# Mutating a minibinder against a STAS domain-containing protein

The target is a STAS domain-containing protein from Desulfobacteraceae.

Target sequence, possibly a single domain: MEIIQENTKGVEIFSVKGSLDSNTSTEFETRIYAALESGQRKLILNLEDLEYISSAGIRVMLKTTKDLKRMEGTVVLCALQDYVKEVFDIAGFDGYLNIEKSLEEAMVKI

Starting binder sequence: QEKKESRKEIMRRSLEAIKPRVGKAGGDHAREILRTIMNMIVWMIDSDDDDDDDLEDEALALFDAALKRIFRARKNR

The predicted pose of the binder on its target:
């Protein structure tokens, strides 16, 4: 798993490659919370290179969404690959997560 | 005073009731089971008491098991 983190005009973009499982999700959560501690309140999770997600990764995304809502911030997910998108569709995550088709659309929405 | 069952007890019973169905899930039943488990997980996250709940970890594991059955069946058709 690889995470590339960058900031564009106050938006913190996390590009995640590979798999989010119980081991890799811990590092992902740590980086998210470091960004929140530094004052970031607008996050994009760019998932175009994410090939697999477990429930541990899903929990991190749900918790991040809840916490940012409480802080009057926002997190947007984008560019889901077919497998991950199907997992989210089956589980009904559209009702809990902000999901856009591309990074460009996520930047507009946020 | 009415008897009040705690959130943890409600979730424990719900998880115990759904466990046998995960092992036998197929087709539309498998999707329904996944959504039910996910709703339990979301409920536990929303309750603000999710940092001390072994039931949350159990629900996550059950979700993964049900998910693997759905995608294994598709891969092996």
């Amino acid at each position: 798993m690889e995470i590339i983190q960058e900031n564009t005009k106050g938006v913190e973009i996390f590009s995640v490659k590979g798999s989010l499982d119980s081991n890799t999700s811990t590092e992902f959560e740590t980086r998210i919370y470091a960004a929140l501690e530094s004052g970031q309140r607008k996050l994009i999770l760019n998932l175009e290179d994410l090939e697999y997600i477990s429930s541990a990764g899903i929990r991190v995304m749900l918790k991040t969404t809840k916490d940012l809502k409480r802080m009057e911030g926002t997190v947007v997910l984008c560019a889901l690959q077919d497998y991950v998108k199907e997992v989210f569709d089956i589980a009904g995550f559209d009702g809990y997560l902000n999901i856009e088709k591309s990074l460009e659309e996520a930047m507009v929405k946020i | 005073q009415e008897k009040k069952e705690s959130r943890k007890e409600i979730m424990r019973r719900s998880l115990e009731a759904i466990k046998p169905r995960v092992g036998k899930a197929g087709g539309d039943h498998a999707r329904e089971i996944l959504r039910t488990i996910m709703n339990m997980i979301v409920w536990m996250i929303d309750s603000d008491d999710d940092d001390d709940d072994d039931l949350e970890d159990e629900a996550l594991a059950l979700f993964d098991a049900a998910l693997k059955r759905i995608f294994r069946a598709r891969k092996n058709r």

All structures and binding effects described here are computed, not measured.

## R35M/D64M/L67V

The binder mutant R35M/D64M/L67V ranks far worse than the starting design, which remains the incumbent. Originally, binder R35 hydrogen-bonds to the backbone of target D89 and I90, binder D64 hydrogen-bonds to target S55, and binder L67 rests against target V87. Methionine cannot reproduce those polar bonds, which may explain the drop, but the mutant cannot be placed reliably enough to read its contacts.

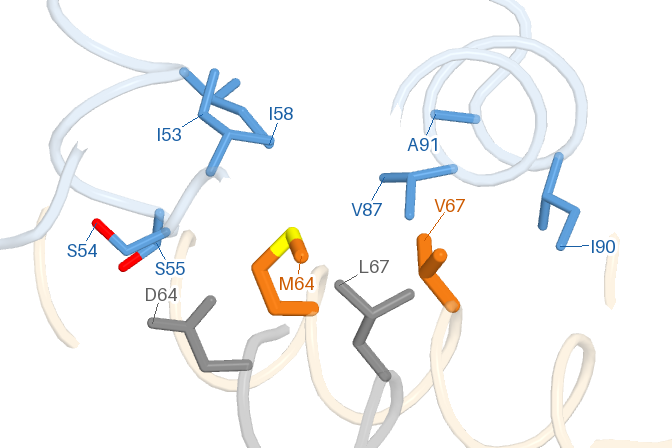
Binder D64M and L67V near target S55 and V87, with old side chains gray, new ones orange and target residues blue. Dashes in these pictures mark polar contacts in a single prediction; the description keeps to bonds found in a majority of the models.

## N39K/E56M/F63M

N39K/E56M/F63M scores above the starting design and becomes the incumbent. Binder M56 still lies against target R59, though without glutamate's salt bridge, so that charge pair appears dispensable. Binder M63 keeps phenylalanine's contact with target S55 but loses target I58, while position 39 has no stable partner before or after. These contacts do not explain the gain.

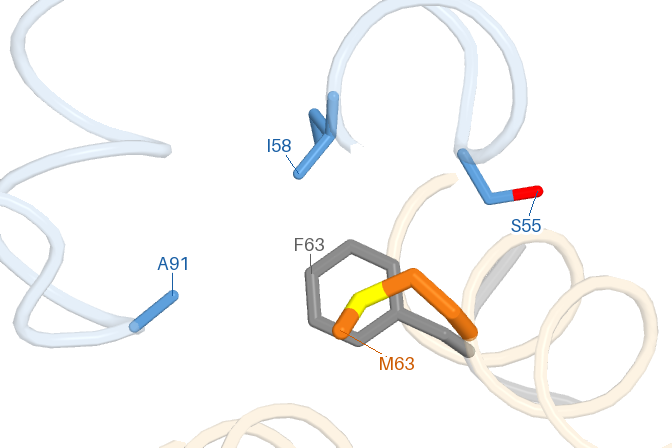
Binder F63M beside target S55, I58 and A91.

## R31A/I45R/L67I/F71Y

Predicted binding is greatly reduced by R31A/I45R/L67I/F71Y. Binder I45 had a hydrophobic partner in target L62; arginine gives this up and brings positive charge near target R59, a plausible source of repulsion. Binder residue 67 switches from target V87 to Y52, which the new tyrosine also reaches, and binder A31 still meets target I90.

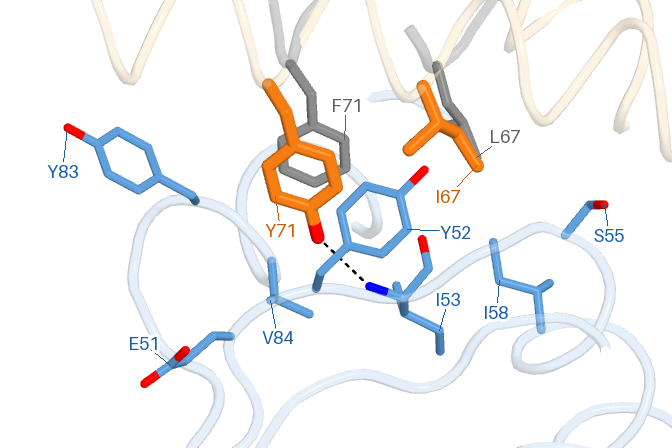
Binder F71Y and L67I near target Y52 and Y83.

## R12K/L34F/F71R/R74H

R12K/L34F/F71R/R74H ranks better and is carried forward. Where binder L34 reached only target I90, phenylalanine spans target I58, V87, I90 and A91. Fuller coverage of this hydrophobic patch is a likely benefit, though the mutation is not tested alone.

Binder H74 replaces a salt bridge to target E86 with a hydrogen bond and settles against target D82 and Y83. Binder R71 keeps target Y83 and trades V87 for Y52. Position 12 stays out of the interface.

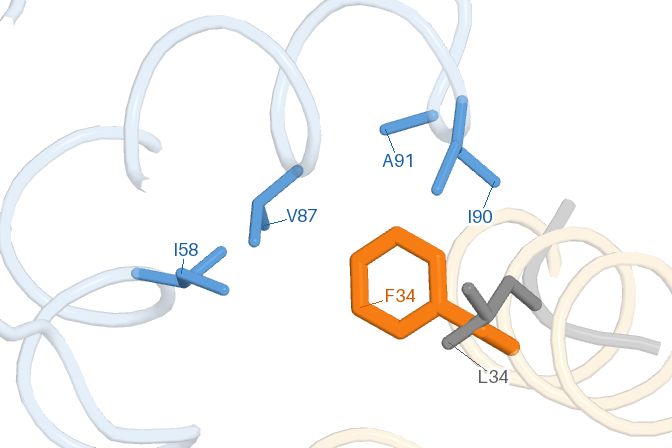
Binder L34F among target I58, V87, I90 and A91.

## F34L/D46V/D64S/R71M

F34L/D46V/D64S/R71M scores far below the incumbent. Back as leucine, binder residue 34 again reaches only target I90, consistent with the ring being useful. Polar contacts suffer too: D46V removes a hydrogen bond to target Y96, and D64S keeps a bond to the side chain of target S55 but not its backbone. Binder M71 also loses target Y52.

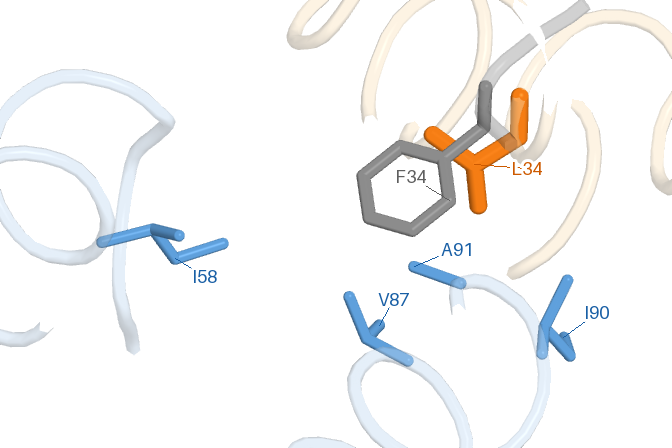
Binder F34L among target I58, V87, I90 and A91.

## R31K/V42Y/M56I/D64L

With R31K/V42Y/M56I/D64L, the design ranks far worse. Binder Y42 extends beyond target L62 to F93 and Y96, and binder I56 stays on target R59. However, leucine at 64 cannot supply aspartate's hydrogen bonds to target S55. The binder shifts, residue 31 disengages, and its F34 loses target I58 and V87. One reading is that D64 helps hold the binder in register.

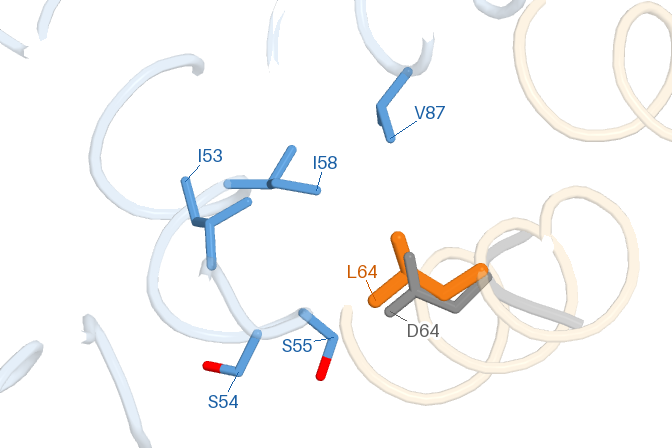
Binder D64L near target S54, S55 and I58, with the old binder overlaid on the new pose.

## R35H/M38S/D46I

R35H/M38S/D46I improves predicted binding and becomes the incumbent. Binder I46 exchanges a hydrogen bond to target Y96 for nonpolar contact with it, while its backbone bonds to target R70. Binder H35 preserves the hydrogen bond to the backbone of target I90. The smaller binder S38 keeps target A91 and F93 but releases I58. Meanwhile, binder M63 gains target I58 and binder V42 gains target F93, so shrinking one side chain may let its neighbours approach.

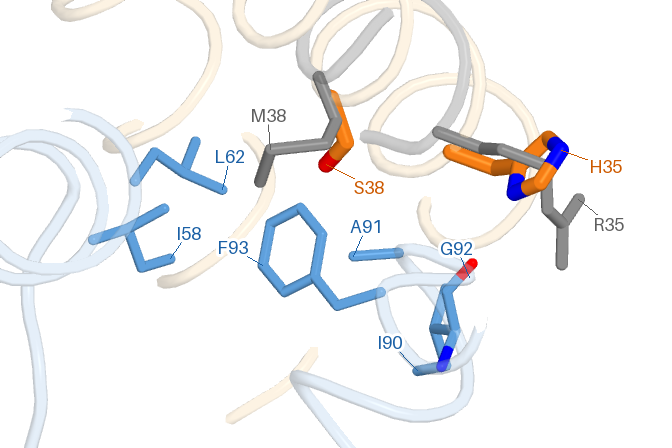
Binder M38S and R35H near target I58, I90, A91 and F93.

## R31K/I45V/I70L

R31K/I45V/I70L ranks worse than the incumbent. Binder K31 stays against target I90 but lacks arginine's salt bridge to target E86. Valine at 45 trades target R59 for K63 and adds a backbone hydrogen bond to target K66, while binder residue 70 keeps target I90. The missing salt bridge or altered side-chain shape could be responsible; this mutant cannot separate them.

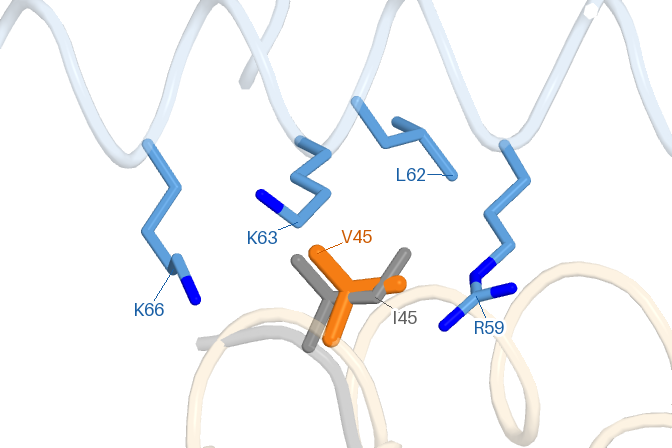
Binder I45V beside target R59, L62, K63 and K66.

## D50A/M63G/L67K

Predicted binding falls sharply with D50A/M63G/L67K. Alanine removes the salt bridge from binder D50 to target R59. Glycine at 63 abandons target I58, only grazes target S55, and generally destabilizes helices. Binder K67 gains a hydrogen bond to the backbone of target I53, but replacing leucine with a charged residue beside hydrophobic target V87 is probably costly.

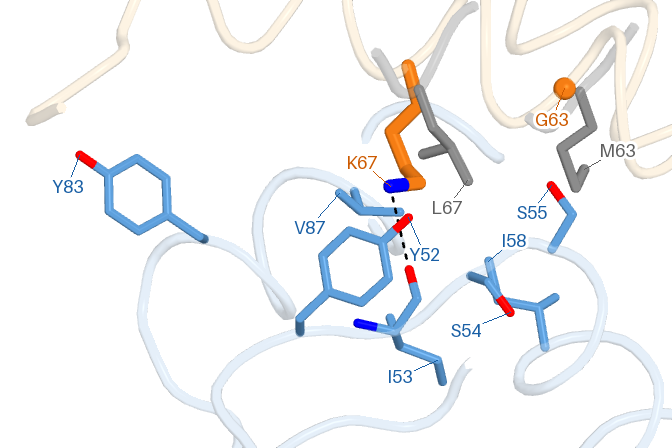
Binder L67K and M63G near target I53, S55, I58 and V87.

## E5A/I41L/V42L/I45V

E5A/I41L/V42L/I45V scores above the incumbent and replaces it. Binder I41 only brushed target L62, whereas leucine sits against both it and target R59. Binder L42 adds target Y96 to L62 and F93, and binder V45 again trades target R59 for K63. Position 5 makes no lasting contact. Since the interface substitutions are all aliphatic, the gain plausibly comes from a closer fit around target L62.

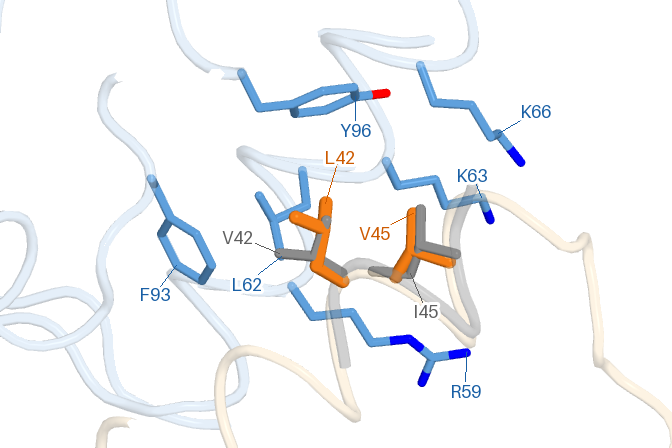
Binder I45V and V42L near target L62, K63, F93 and Y96.

## K4V/A17E/R31K

Predicted binding is essentially unchanged by K4V/A17E/R31K, so the incumbent stays. Binder positions 4 and 17, in the first helix, do not engage the target in either form. This time binder K31 retains both the salt bridge to target E86 and contact with target I90, suggesting that lysine can stand in for arginine.

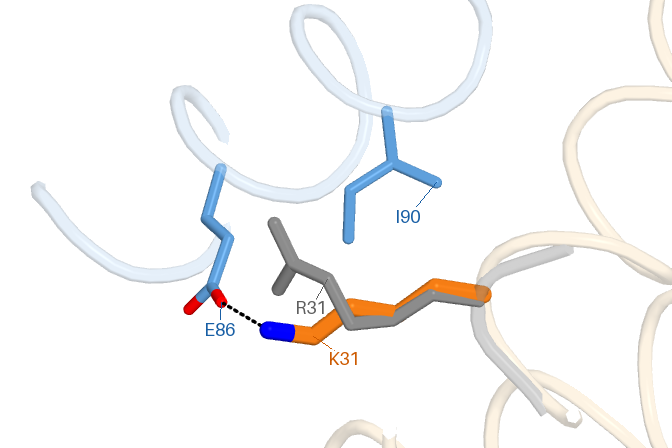
Binder R31K beside target E86 and I90.

## L42F/I46L/I70F/R71D

L42F/I46L/I70F/R71D ranks far worse. Binder F42 adds bulk without new partners, while binder F70 adds target E86 to I90. Binder L46 gains target K66 but loses its backbone bond to target R70, and binder D71 loses target Y52. Unmutated binder F34, H35 and V45 also shed contacts, which suggests that the larger rings disturb the surrounding fit.

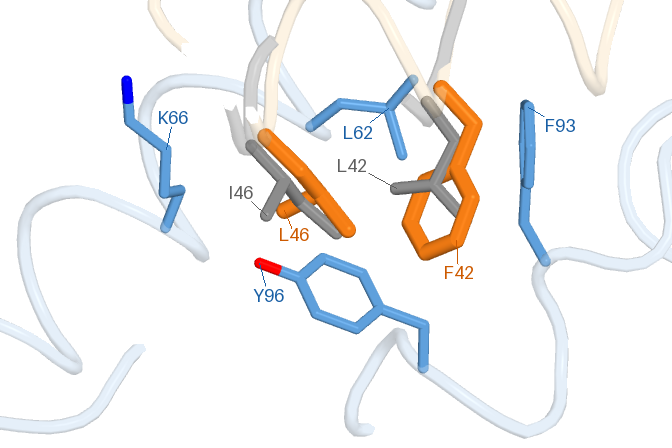
Binder L42F and I46L near target L62, K66, F93 and Y96.

## F34Y/K39L/L60E/L67A

The mutant F34Y/K39L/L60E/L67A scores below the incumbent. Tyrosine at 34 no longer reaches target I58, alanine at 67 gives up target S54 and V87, and K39L removes a hydrogen bond that the incumbent makes to the backbone of target G92. Binder E60 turns contact with target R59 into a salt bridge, apparently too little to offset these losses.

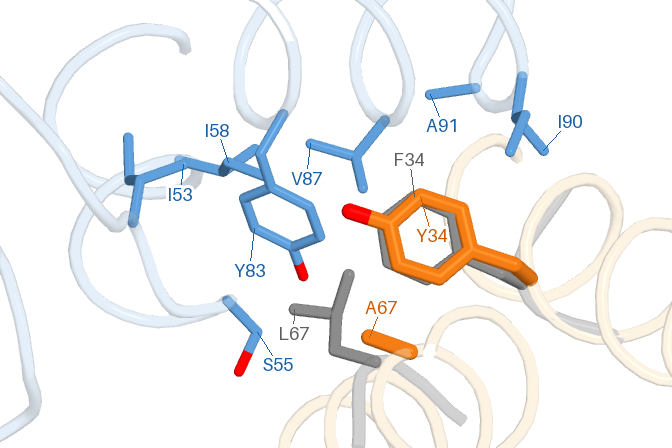
Binder F34Y and L67A near target I58, Y83, V87 and I90.

## Q1S/D50N/I70L

Q1S/D50N/I70L reduces predicted binding. Binder position 1 has no partner, and binder D50, no longer steadily engaged in the incumbent, becomes an asparagine that skims target R59. Binder L70 keeps target I90, yet binder F34, L41 and I46 each lose a contact. Both mutants containing I70L rank worse, hinting that isoleucine's branching matters, though neither isolates it.

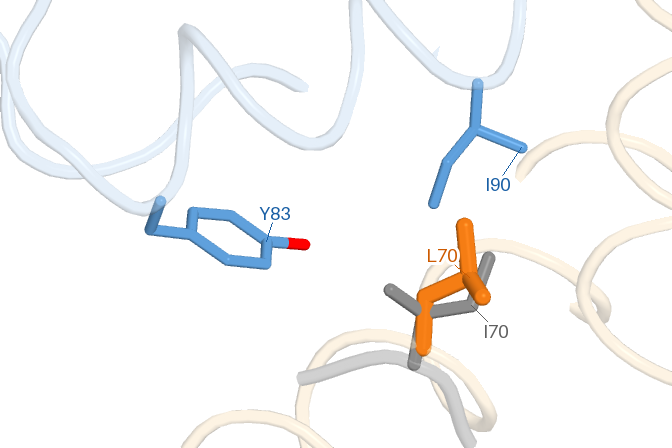
Binder I70L beside target Y83 and I90.

## R31K/I46E/D54E/N76A

R31K/I46E/D54E/N76A ranks about level with the incumbent and is not adopted. Binder E46 preserves the backbone bond to target R70 and still lies along target Y96, now hydrogen-bonding to it as well. Glutamate's methylene groups may substitute for part of isoleucine's surface. Binder K31 keeps arginine's partners, and binder positions 54 and 76 remain unengaged.

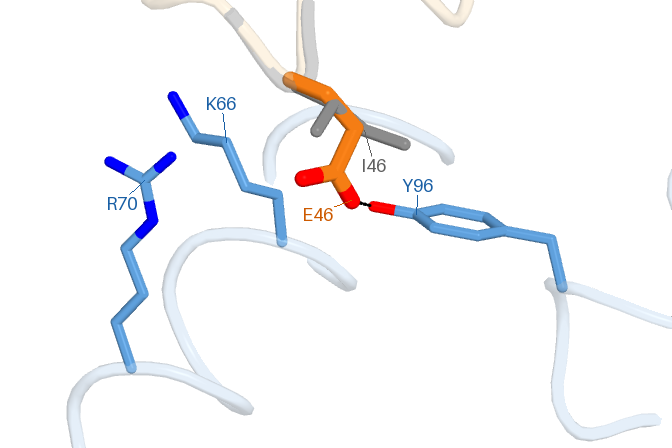
Binder I46E beside target K66, R70 and Y96.

## K39I/L42F/V45Q/L60H

K39I/L42F/V45Q/L60H scores far below the incumbent. Binder I39 cannot make lysine's hydrogen bond to target G92, although binder H60 adds one to target S55 and the backbone of binder Q45 adds one to target K66. Phenylalanine at 42 again finds no new partners, and neighbouring L41 loses target R59 and L62. Crowding around target L62 is a reasonable suspicion.

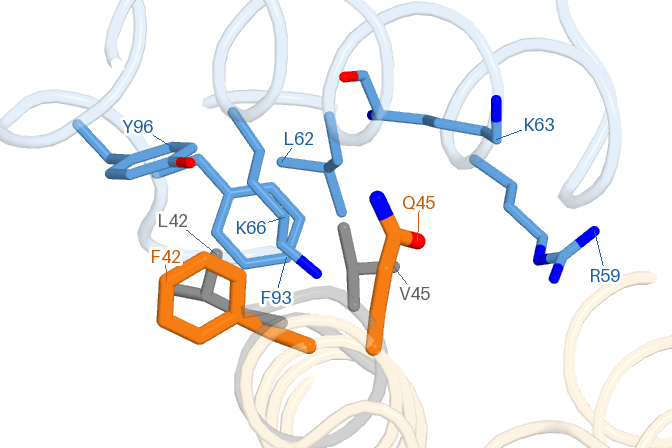
Binder V45Q and L42F near target L62, K66, F93 and Y96.

## R31K/S38N/I46S/R71K

A large reduction in predicted binding follows R31K/S38N/I46S/R71K. Both lysines keep the partners of the arginines they replace, but binder S46 loses target Y96 and R70. Binder N38 still meets target A91 and F93, while binder L42 loses target F93. Asparagine's polar amide may fit this hydrophobic spot less comfortably than serine's small hydroxyl.

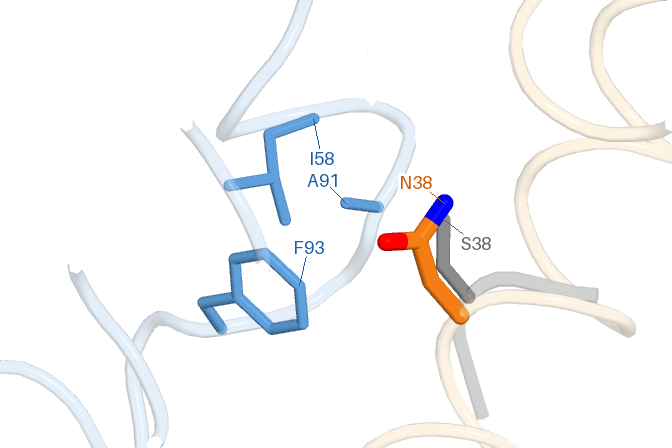
Binder S38N beside target I58, A91 and F93.

## D64T/L67F/H74W

D64T/L67F/H74W ranks far worse. Threonine at 64, like serine earlier, bonds to the side chain of target S55 but misses its backbone. Binder F67 trades target S54 for Y83, and binder W74 gains target I90 while losing target D82 and the hydrogen bond to target E86. Extra aromatic surface seems a poor exchange for these polar contacts.

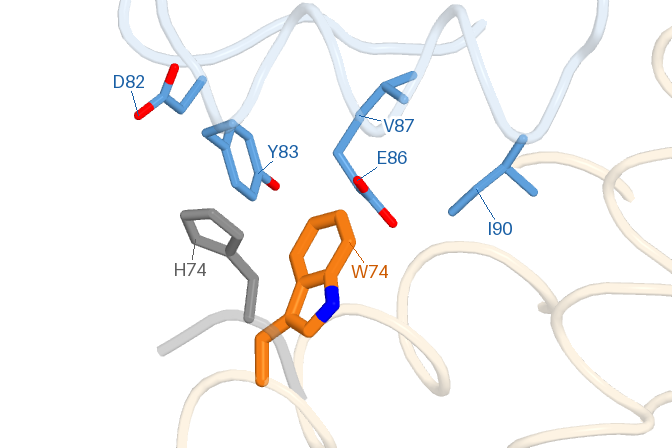
Binder H74W near target D82, Y83, E86 and I90.

## R31K/I46T/R71K

R31K/I46T/R71K leaves predicted binding about the same, and the incumbent is retained. The lysines again preserve their partners. Binder T46 loses the backbone bond to target R70 but stays against target Y96, so that bond looks optional. Because R31K/R71K is tolerated here, the drop with R31K/S38N/I46S/R71K probably traces to S38N, I46S or both.

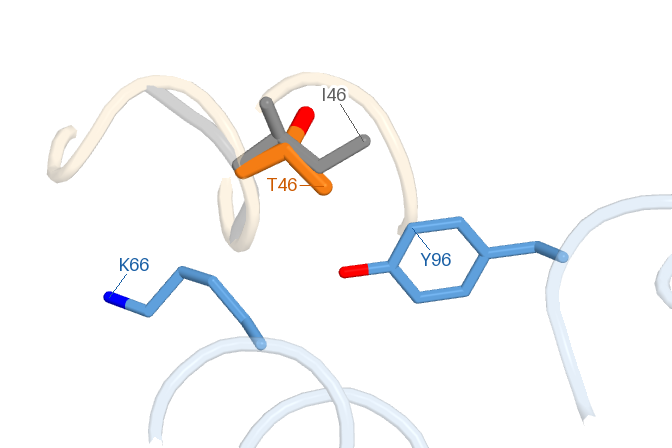
Binder I46T beside target K66 and Y96.

## The final design

The best design combines N39K/E56M/F63M, R12K/L34F/F71R/R74H, R35H/M38S/D46I and E5A/I41L/V42L/I45V. It ranks far better than the start, and its interface is predicted with confidence.

Final binder sequence: QEKKASRKEIMKRSLEAIKPRVGKAGGDHAREIFHTISKMLLWMVISDDDDDDDLMDEALALMDAALKRIRRAHKNR

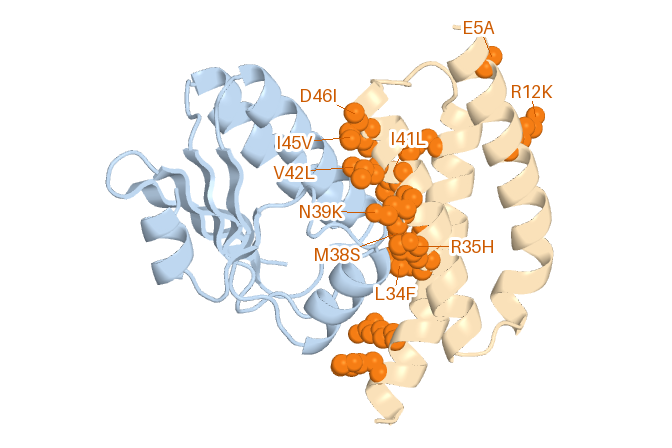
The final complex, with the target pale blue, the binder pale orange and side chains that differ from the start as orange spheres.

## What this target wants from a binder

The predictions favor a closely fitted hydrophobic surface on the binder's second and third helices, bordered by polar contacts. Since mutations come in groups, each positional preference is an inference.

On the binder, they favor phenylalanine at 34 over target I58, V87, I90 and A91, supported by methionine at 63, leucine at 67 and isoleucine at 70. Leucines at 41 and 42 and valine at 45 suit the surface around target L62, with a small serine at 38 beside target F93. Binder position 46 accepts isoleucine, glutamate or threonine, all of which lie against target Y96.

Among polar residues, they favor aspartate at binder 64, bonded to both the side chain and backbone of target S55; every mutant replacing it ranks far worse. Binder H35 and K39 bond to the target backbone, binder D48 pairs with target K66 and R70, and binder H74 bonds to target E86. Arginine or lysine can serve at binder 31, facing target E86, and at binder 71, against target Y52 and Y83.

The predictions disfavor designs with aromatic rings at binder 42, arginine or glutamine at 45, glycine at 63, or any tested replacement at 67 or 70. They also caution against gaining a new contact at the expense of the neighbouring hydrophobic fit.